Reshaping a nanobody against a bacterial dihydrofolate reductase

The target is a dihydrofolate reductase from an uncultured bacterium, a member of the enzyme family that reduces dihydrofolate to tetrahydrofolate. The site brings together the two ends of its chain, nearby strands and loops, and some helical surface. The binder is a 115-residue nanobody, numbered sequentially along its chain rather than by an antibody scheme. All structures here, and all judgments of whether binding rises, falls or holds, are computed rather than measured.

Target sequence: MIAIVVAMDKNRAIGAENKIPWRIKSDLIRLSRLTRGNVVILGRKSFDSMVWYYDKSGKRMPGAQYIVVTRNSAYKPARDNAQVAHSVQGAIALAQSLGSTICVIGGGSIFDATLPYADVIYLTEVQTSIKDEVDAYFPELDPTEWREVSREHHRKNEQDQYDTEEIVLERV

Starting nanobody: EVQLVESGGGLVQAGESLRLSCAASGSLPGLLAMGWYRQPPGKQREGVAAIRNDGSIVYAESVKGRFAISKANAKNTVYLQMNSLRPEDTAVYYCKVRLIPGDYWGQGTQVTVSS

Computed backbone of the complex, before any changes:
Amino acid sequence: MIAIVVAMDKNRAIGAENKIPWRIKSDLIRLSRLTRGNVVILGRKSFDSMVWYYDKSGKRMPGAQYIVVTRNSAYKPARDNAQVAHSVQGAIALAQSLGSTICVIGGGSIFDATLPYADVIYLTEVQTSIKDEVDAYFPELDPTEWREVSREHHRKNEQDQYDTEEIVLERV
Amino acid sequence: EVQLVESGGGLVQAGESLRLSCAASGSLPGLLAMGWYRQPPGKQREGVAAIRNDGSIVYAESVKGRFAISKANAKNTVYLQMNSLRPEDTAVYYCKVRLIPGDYWGQGTQVTVSS
């Protein structure tokens, strides 16, 4: 199974000013739970950001294996359980050899390229519309291919900036 | 190049059963899923059932509990067992194979369910 895990605003914005434009601890917990023990595909910038975050916290990264997509042949990922792929097609083939559940966690160019291969989308809709200069969007979904199978509202707590809708979409 | 051949369609009475099969010729490099779509008269094509490469199965809500998808790995063949057929199941049924290089479609087989 190939699953995309993404958080976006009401307008499909996923990034602004080269960063995630919100702070929602509950969504980070969901991301950790969904990726725990699975093969994870992501872009280099996203992987380097995760490494920085987890090095700062001292906690272990939840994925069993990471596949970092980059065209940079000299890139060396800062984890023993991480490998490089130079294309999305190569990353998916490698991920399938490593495990049965594959999570794609971005960024924007990785979402664009992996969407044709995805079976499921775990979508967090952040209940805001970003006013800043958006620099990354999640692609529009073809409604003839994707069916909503669940939706759950999550009220923000003290560590969340916004309410969220947790949506599961399946390709049929 | 992958060729898909569907068979098993036909005319049946409501409440009866049919079994569709789809044989894939050639190699299936980077298999993602095998499944069935249908196009009812005058309507858009819709997904019916799929088996993913990890063995997980998805069904459209309208067929859940009545239809069963299965796969014979040694024959590169996917089956759709259609039980308790209803007039609204009348459609052209298409096999689809999803591979990393691209998707492939069968030519379709007609299923007609009379009341």
């Amino acid at each position: 199974m190939i699953a995309i895990v993404v958080a976006m605003d009401k307008n499909r914005a996923i990034g602004a000013e080269n960063k995630i434009p919100w702070r929602i601890k509950s969504d980070l917990i969901r991301l950790s739970r969904l990726t725990r023990g699975n093969v994870v595909i992501l872009g280099r910038k996203s992987f380097d950001s995760m490494v920085w975050y987890y090095d700062k916290s001292g906690k272990r990264m939840p994925g069993a294996q990471y596949i970092v997509v980059t065209r940079n042949s000299a890139y060396k990922p800062a984890r023993d359980n991480a490998q490089v792929a130079h294309s999305v097609q190569g990353a998916i083939a490698l991920a399938q050899s490593l495990g049965s559940t594959i999570c794609v966690i971005g960024g924007g160019s990785i979402f664009d390229a992996t969407l044709p291969y995805a079976d499921v989308i775990y979508l967090t809709e952040v209940q805001t519309s970003i006013k800043d200069e958006v620099d990354a969007y999640f692609p529009e979904l073809d409604p003839t291919e994707w069916r909503e199978v669940s939706r759950e509202h999550h009220r923000k707590n003290e560590q969340d900036q916004y309410d969220t809708e947790e949506i599961v979409l399946e390709r049929v | 190049e992958v060729q898909l051949v569907e068979s098993g369609g036909g005319l049946v009475q409501a409440g009866e059963s049919l079994r569709l099969s789809c044989a894939a010729s050639g190699s299936l490099p980077g298999l993602l899923a095998m499944g069935w779509y249908r196009q009812p008269p005058g309507k858009q094509r819709e997904g019916v059932a799929a088996i993913r490469n990890d063995g997980s199965i998805v069904y459209a809500e309208s067929v859940k509990g009545r239809f069963a998808i299965s796969k014979a790995n040694a024959k590169n063949t996917v089956y759709l067992q259609m039980n308790s057929l209803r007039p609204e199941d009348t459609a052209v049924y298409y096999c689809k194979v999803r591979l990393i290089p691209g998707d492939y479609w069968g030519q379709g087989t007609q299923v007609t369910v009379s009341s």

In the starting model, the nanobody's CDR1 loop meets target Gln96 and Tyr117, while CDR2 reaches Met1, Asp119, Arg147 and Val172. From CDR3, Arg98 forms a salt bridge with target Asp119, and Ile100 lies against the helical surface. Each candidate is built on the working design, the best so far, and compared with it.

The first candidate is Asn53Arg, in CDR2, and its predicted effect is unfavorable for binding. Asn53 only grazes target Gln96. Arginine offers more reach and a positive charge, but the variant cannot be placed reliably on the target, so there are no new contacts to explain the drop. The starting nanobody remains the working design.

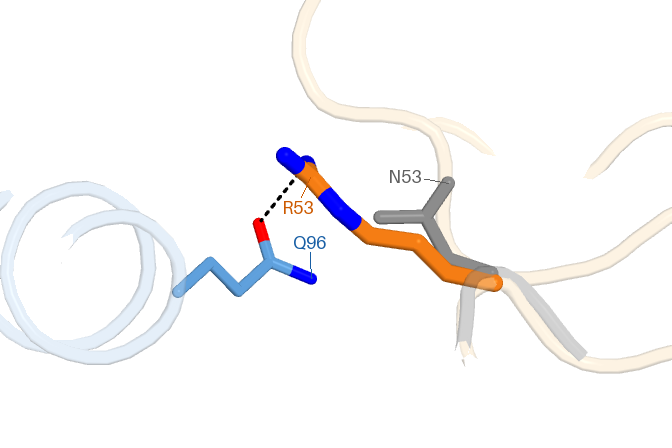
Asn53Arg near target Gln96, with the old side chain in gray, the new one in orange and target residues in blue. Throughout, dashed lines are the polar contacts of just the one model drawn; a bond that most other predictions lack is treated as absent in the text.

The model suggests that Leu32Ile, in CDR1, leaves affinity higher than before. Both side chains rest against target Tyr117, so the contacts alone do not explain the gain. Isoleucine is just as hydrophobic but branches closer to the backbone, which may fit better beside the aromatic ring. Ile32 joins the working design.

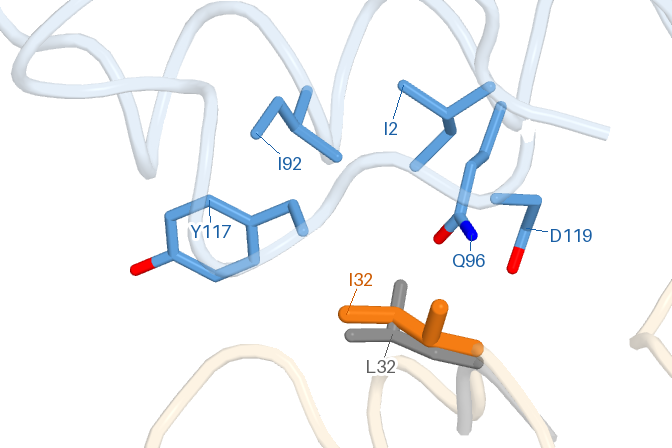
Leu32Ile among target Ile2, Ile92, Gln96, Tyr117 and Asp119.

The Val58Pro variant, set against the working design, is predicted to be a much weaker binder. Val58, in CDR2, nestles against target Glu170 and Val172, and with proline no dependable complex emerges. Proline restricts the backbone and removes its amide hydrogen, which plausibly disturbs the strand presenting this contact. Valine stays.

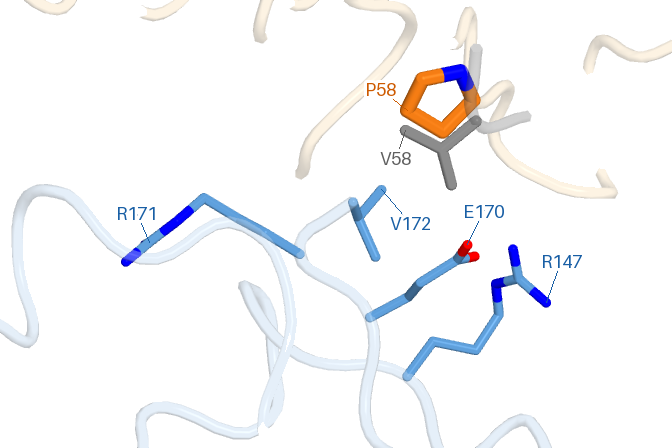
Val58Pro beside target Arg147, Glu170, Arg171 and Val172.

Asp54Ser + Tyr59Phe + Ile100Trp is expected to make the nanobody bind far worse. In CDR2, Asp54 lies against target Met1 and hydrogen-bonds to its backbone, while the backbone of Tyr59 bonds to target Arg147. Ile100 covers target Gln89, Ile92, Ala93 and Tyr117, and its backbone also bonds to that tyrosine. The variant's position on the target is uncertain. Serine may be too short or tryptophan too bulky, but the three replacements cannot be judged separately, and none is kept.

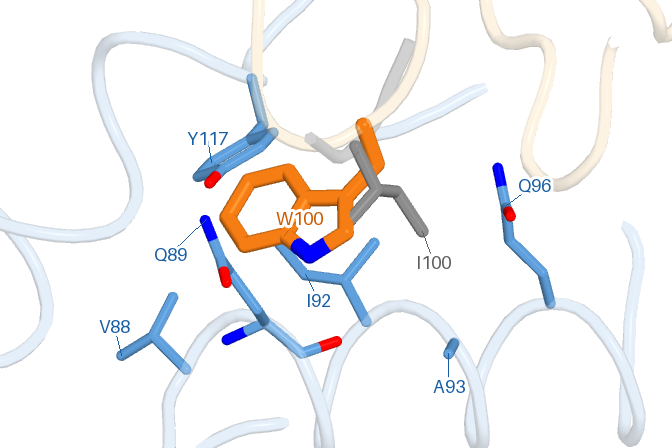
Ile100Trp, laid onto the earlier design's pose, with target Gln89, Ile92, Ala93, Gln96 and Tyr117.

When you put Ile57Leu into CDR2, predicted affinity holds about level. Neither side chain makes a persistent contact with the target, which probably explains the tolerance. Elsewhere, binder Ile100 stops leaning on target Tyr117, with no evident cost. The working design keeps Ile57.

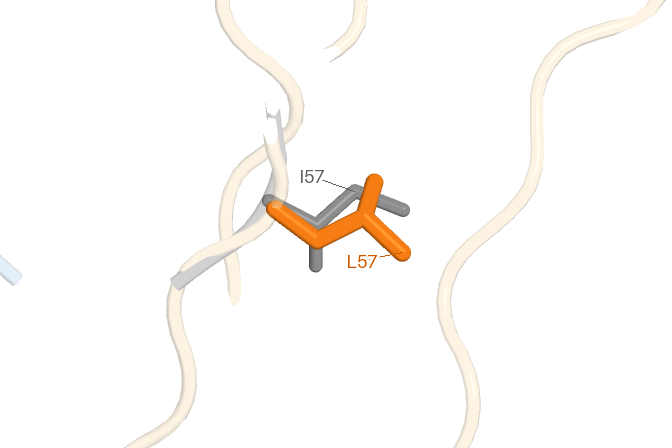
Ile57Leu, with no target residue close enough to draw.

For Leu31Gln, in CDR1, the computed effect on binding is unfavorable. The hydrogen bond from this position to target Gln96 survives, as it comes from the binder's backbone, and binder Arg98 even gains one to the backbone of target Ala118. These contacts do not account for the decline, though leucine may help shape the loop in a way polar glutamine does not. Leu31 stays.

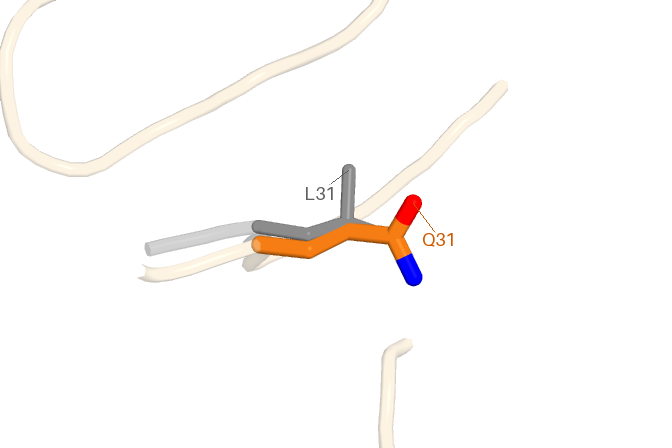
Leu31Gln, with no target residue within drawing range.

According to the model, Asp54Met + Arg98Met + Ile100Asn leaves affinity far lower than before. Methionine at 54 gives up the carboxylate that bonds to the backbone of target Met1. At 98 it gives up the group that pairs with target Asp119 and bonds to the backbones of Pro116 and Tyr117. Asparagine, meanwhile, puts a polar amide where Ile100 covers a largely nonpolar patch. No convincing pose results, and any of these changes could be responsible. The set is dropped.

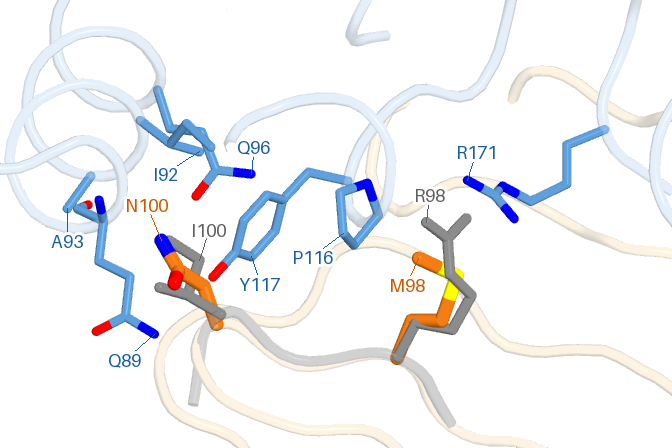
Ile100Asn and Arg98Met, laid onto the earlier design's pose, with target Ile92, Ala93, Pro116, Tyr117 and Arg171.

Compared with the working design, the Val58Tyr variant is a much weaker binder in the prediction. Valine's fit against target Glu170 and Val172 gives way to a complex that cannot be modelled with confidence. The aromatic ring may simply lack room. Together with the proline result, this suggests that position 58 needs a compact side chain and a backbone suited to a strand, so valine remains.

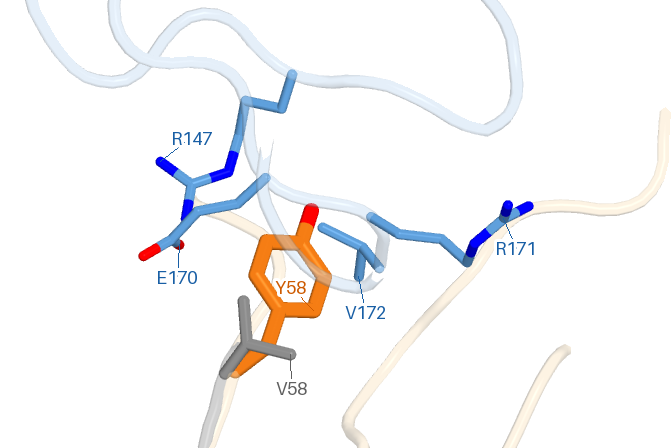
Val58Tyr, laid onto the earlier design's pose, beside target Arg147, Glu170, Arg171 and Val172.

Asn53Thr is predicted to make the nanobody bind worse. Asparagine's light touch on target Gln96 becomes an equally faint one on Met1. Neighboring binder Asp54 loses its hydrogen bond to the Met1 backbone, and binder Ile100 loses its packing against Tyr117. Position 53 may therefore influence how CDR2 sits, even while touching little itself. The replacement is set aside.

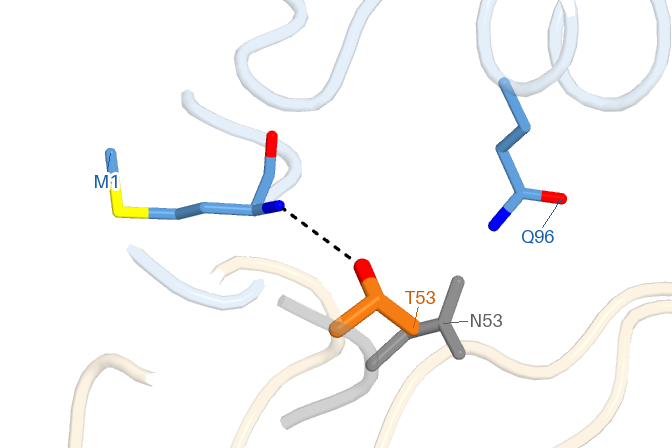
Asn53Thr with target Met1 and Gln96.

Put Leu31Arg + Tyr59Asn + Arg98Ser into the binder, and modelled affinity falls sharply. Positions 31 and 59 bond to target Gln96 and Arg147 through their backbones, which new side chains could in principle preserve. Serine, however, cannot reproduce the salt bridge from Arg98 to target Asp119. That makes it a reasonable suspect, but with three changes and no trustworthy pose the cause remains open. The working design is unchanged.

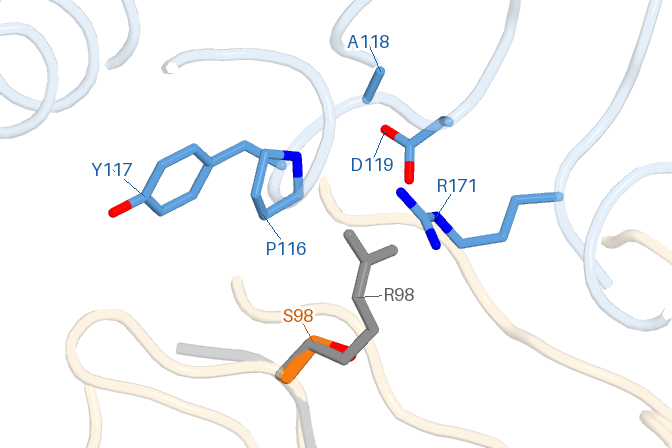
Arg98Ser, laid onto the earlier design's pose, with target Pro116, Tyr117, Ala118, Asp119 and Arg171.

Next is Ile100Ser, with a strongly unfavorable predicted effect on binding. Isoleucine spreads across target Gln89, Ile92, Ala93 and Tyr117, whereas the serine variant finds no well-defined place on the target. A small polar side chain would leave much of that surface uncovered. Because this replacement comes alone, it is good evidence that Ile100 serves as a hydrophobic anchor, and isoleucine is retained.

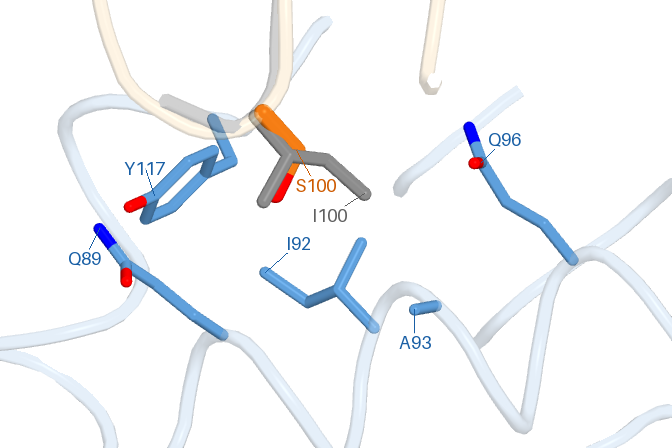
Ile100Ser, laid onto the earlier design's pose, facing target Gln89, Ile92, Ala93, Gln96 and Tyr117.

The model suggests that Leu99Phe, in CDR3, lowers affinity. Both residues merely brush target Tyr117, so the larger ring adds no real packing. On either side, binder Arg98 gains a hydrogen bond to the backbone of target Ala118, and binder Ile100 loses its backbone bond to Tyr117. Extra bulk may be shifting the loop unhelpfully. Phenylalanine is not adopted.

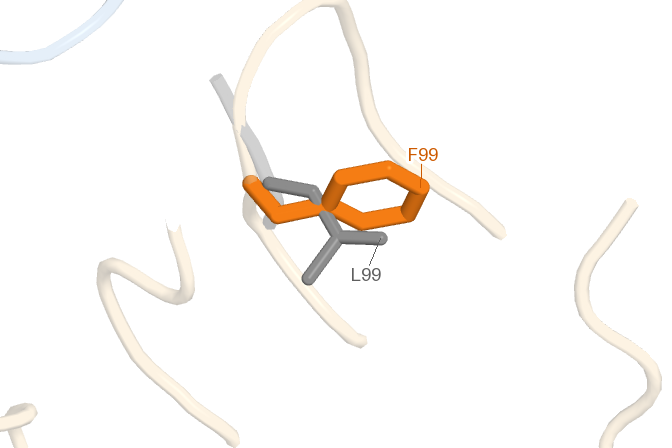
Leu99Phe, with no target residue near enough to show.

The Asn53Arg + Leu99Thr + Asp103Thr variant is predicted to be a stronger binder than the working design. Arg53 now lies against target Gln96, which asparagine only skimmed. In CDR3, Thr99 stays at the fringe of target Tyr117, and position 103 has no lasting contact before or after. The gain comes despite losing the hydrogen bonds from binder Arg98 to target Pro116 and from binder Ile100 to target Tyr117.

Asn53Arg fared worse on its own, before Ile32 was present, so its value may depend on the surrounding residues. No single replacement can take the credit, and all three enter the working design.

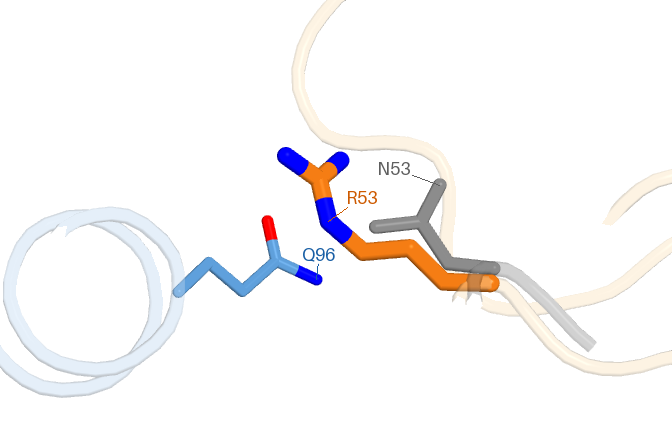
Asn53Arg beside target Gln96.

Lys96Arg, at the base of CDR3, is expected to make the nanobody bind better. Binder Lys96 forms a salt bridge with target Glu145 while sitting close to the like charge of target Arg171. Arginine keeps both features and adds a hydrogen bond to the backbone of Val172, the last residue of the target chain. Its broad guanidinium group can serve several partners at once, a likely source of the gain. Arg96 is carried forward.

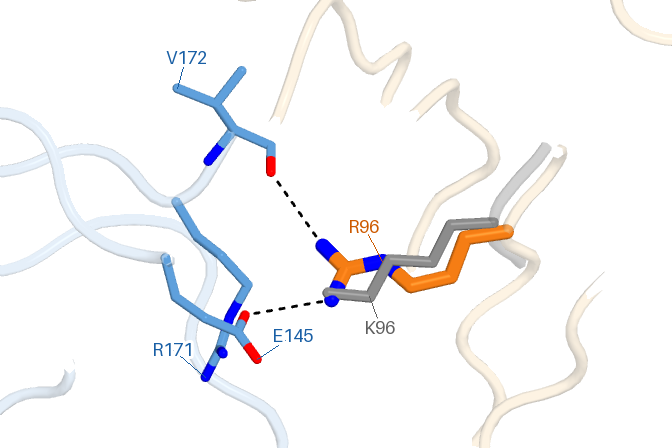
Lys96Arg with target Glu145, Arg171 and Val172.

With Leu31Val + Ile32Leu + Asp54Asn in the binder, predicted affinity falls steeply. Val31 loses the backbone hydrogen bond to target Gln96. Ile32 by now touches target Ile2 as well as Tyr117, but leucine keeps only the tyrosine. Asn54 still rests on target Met1 without bonding to its backbone. Farther along, binder Val58 loses contact with target Glu170, and binder Tyr59 loses its bond to Arg147. These conservative replacements seem to loosen the interface broadly, and although Leu32 was already the less favored choice, the blame cannot be apportioned. None is kept.

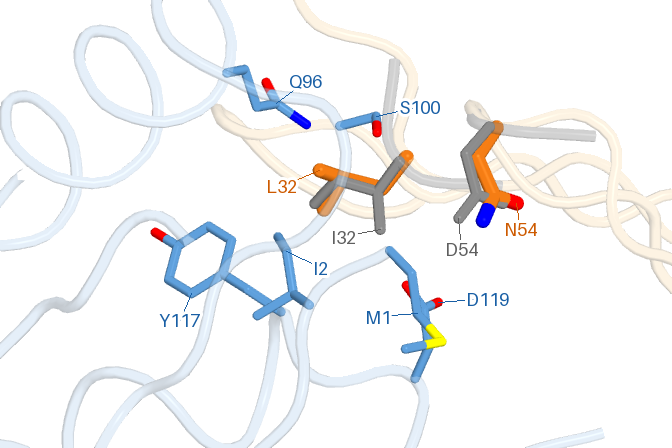
Ile32Leu and Asp54Asn among target Met1, Ile2, Gln96, Ser100, Tyr117 and Asp119.

The best design overall carries Leu32Ile + Asn53Arg + Lys96Arg + Leu99Thr + Asp103Thr. It is predicted to bind far better than the starting nanobody, and its interface is modelled with confidence.

Final nanobody: EVQLVESGGGLVQAGESLRLSCAASGSLPGLIAMGWYRQPPGKQREGVAAIRRDGSIVYAESVKGRFAISKANAKNTVYLQMNSLRPEDTAVYYCRVRTIPGTYWGQGTQVTVSS

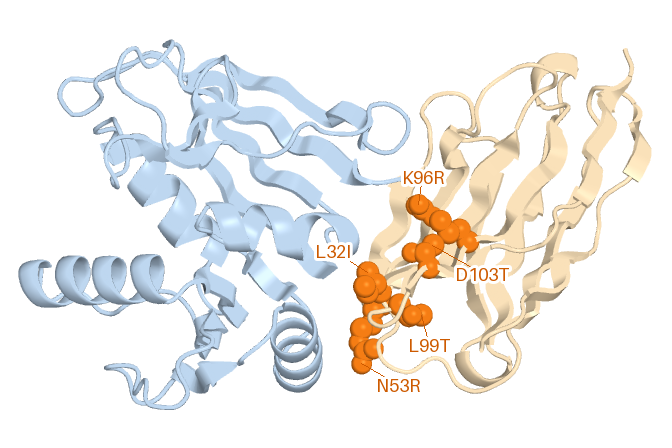
The whole final complex, with the target in pale blue, the binder in pale orange and side chains that differ from the start as orange spheres.

For this target, the predictions favor well-fitted, branched hydrophobic side chains at three binder positions: Ile100 on target Gln89, Ile92 and Ala93, Ile32 against Ile2 and Tyr117, and Val58 against Glu170 and Val172. Around them, they favor positive groups facing the target's acids. Binder Arg96 pairs with Glu145 and also reaches the Val172 backbone, while Arg98 pairs with Asp119 and Arg52 with Glu170. Binder Asp54 at target Met1 and the backbone bonds from Leu31 and Tyr59 round out the modelled interface. The case for Asp54, Tyr59 and Arg98 rests on contacts and combined replacements, and Arg52 was never varied.

The predictions argue against a small polar residue at 100, proline or tyrosine at 58, glutamine at 31, threonine at 53 and phenylalanine at 99. They favor Arg53 against target Gln96 only in the setting where it improved the design, alongside Ile32, Thr99 and Thr103.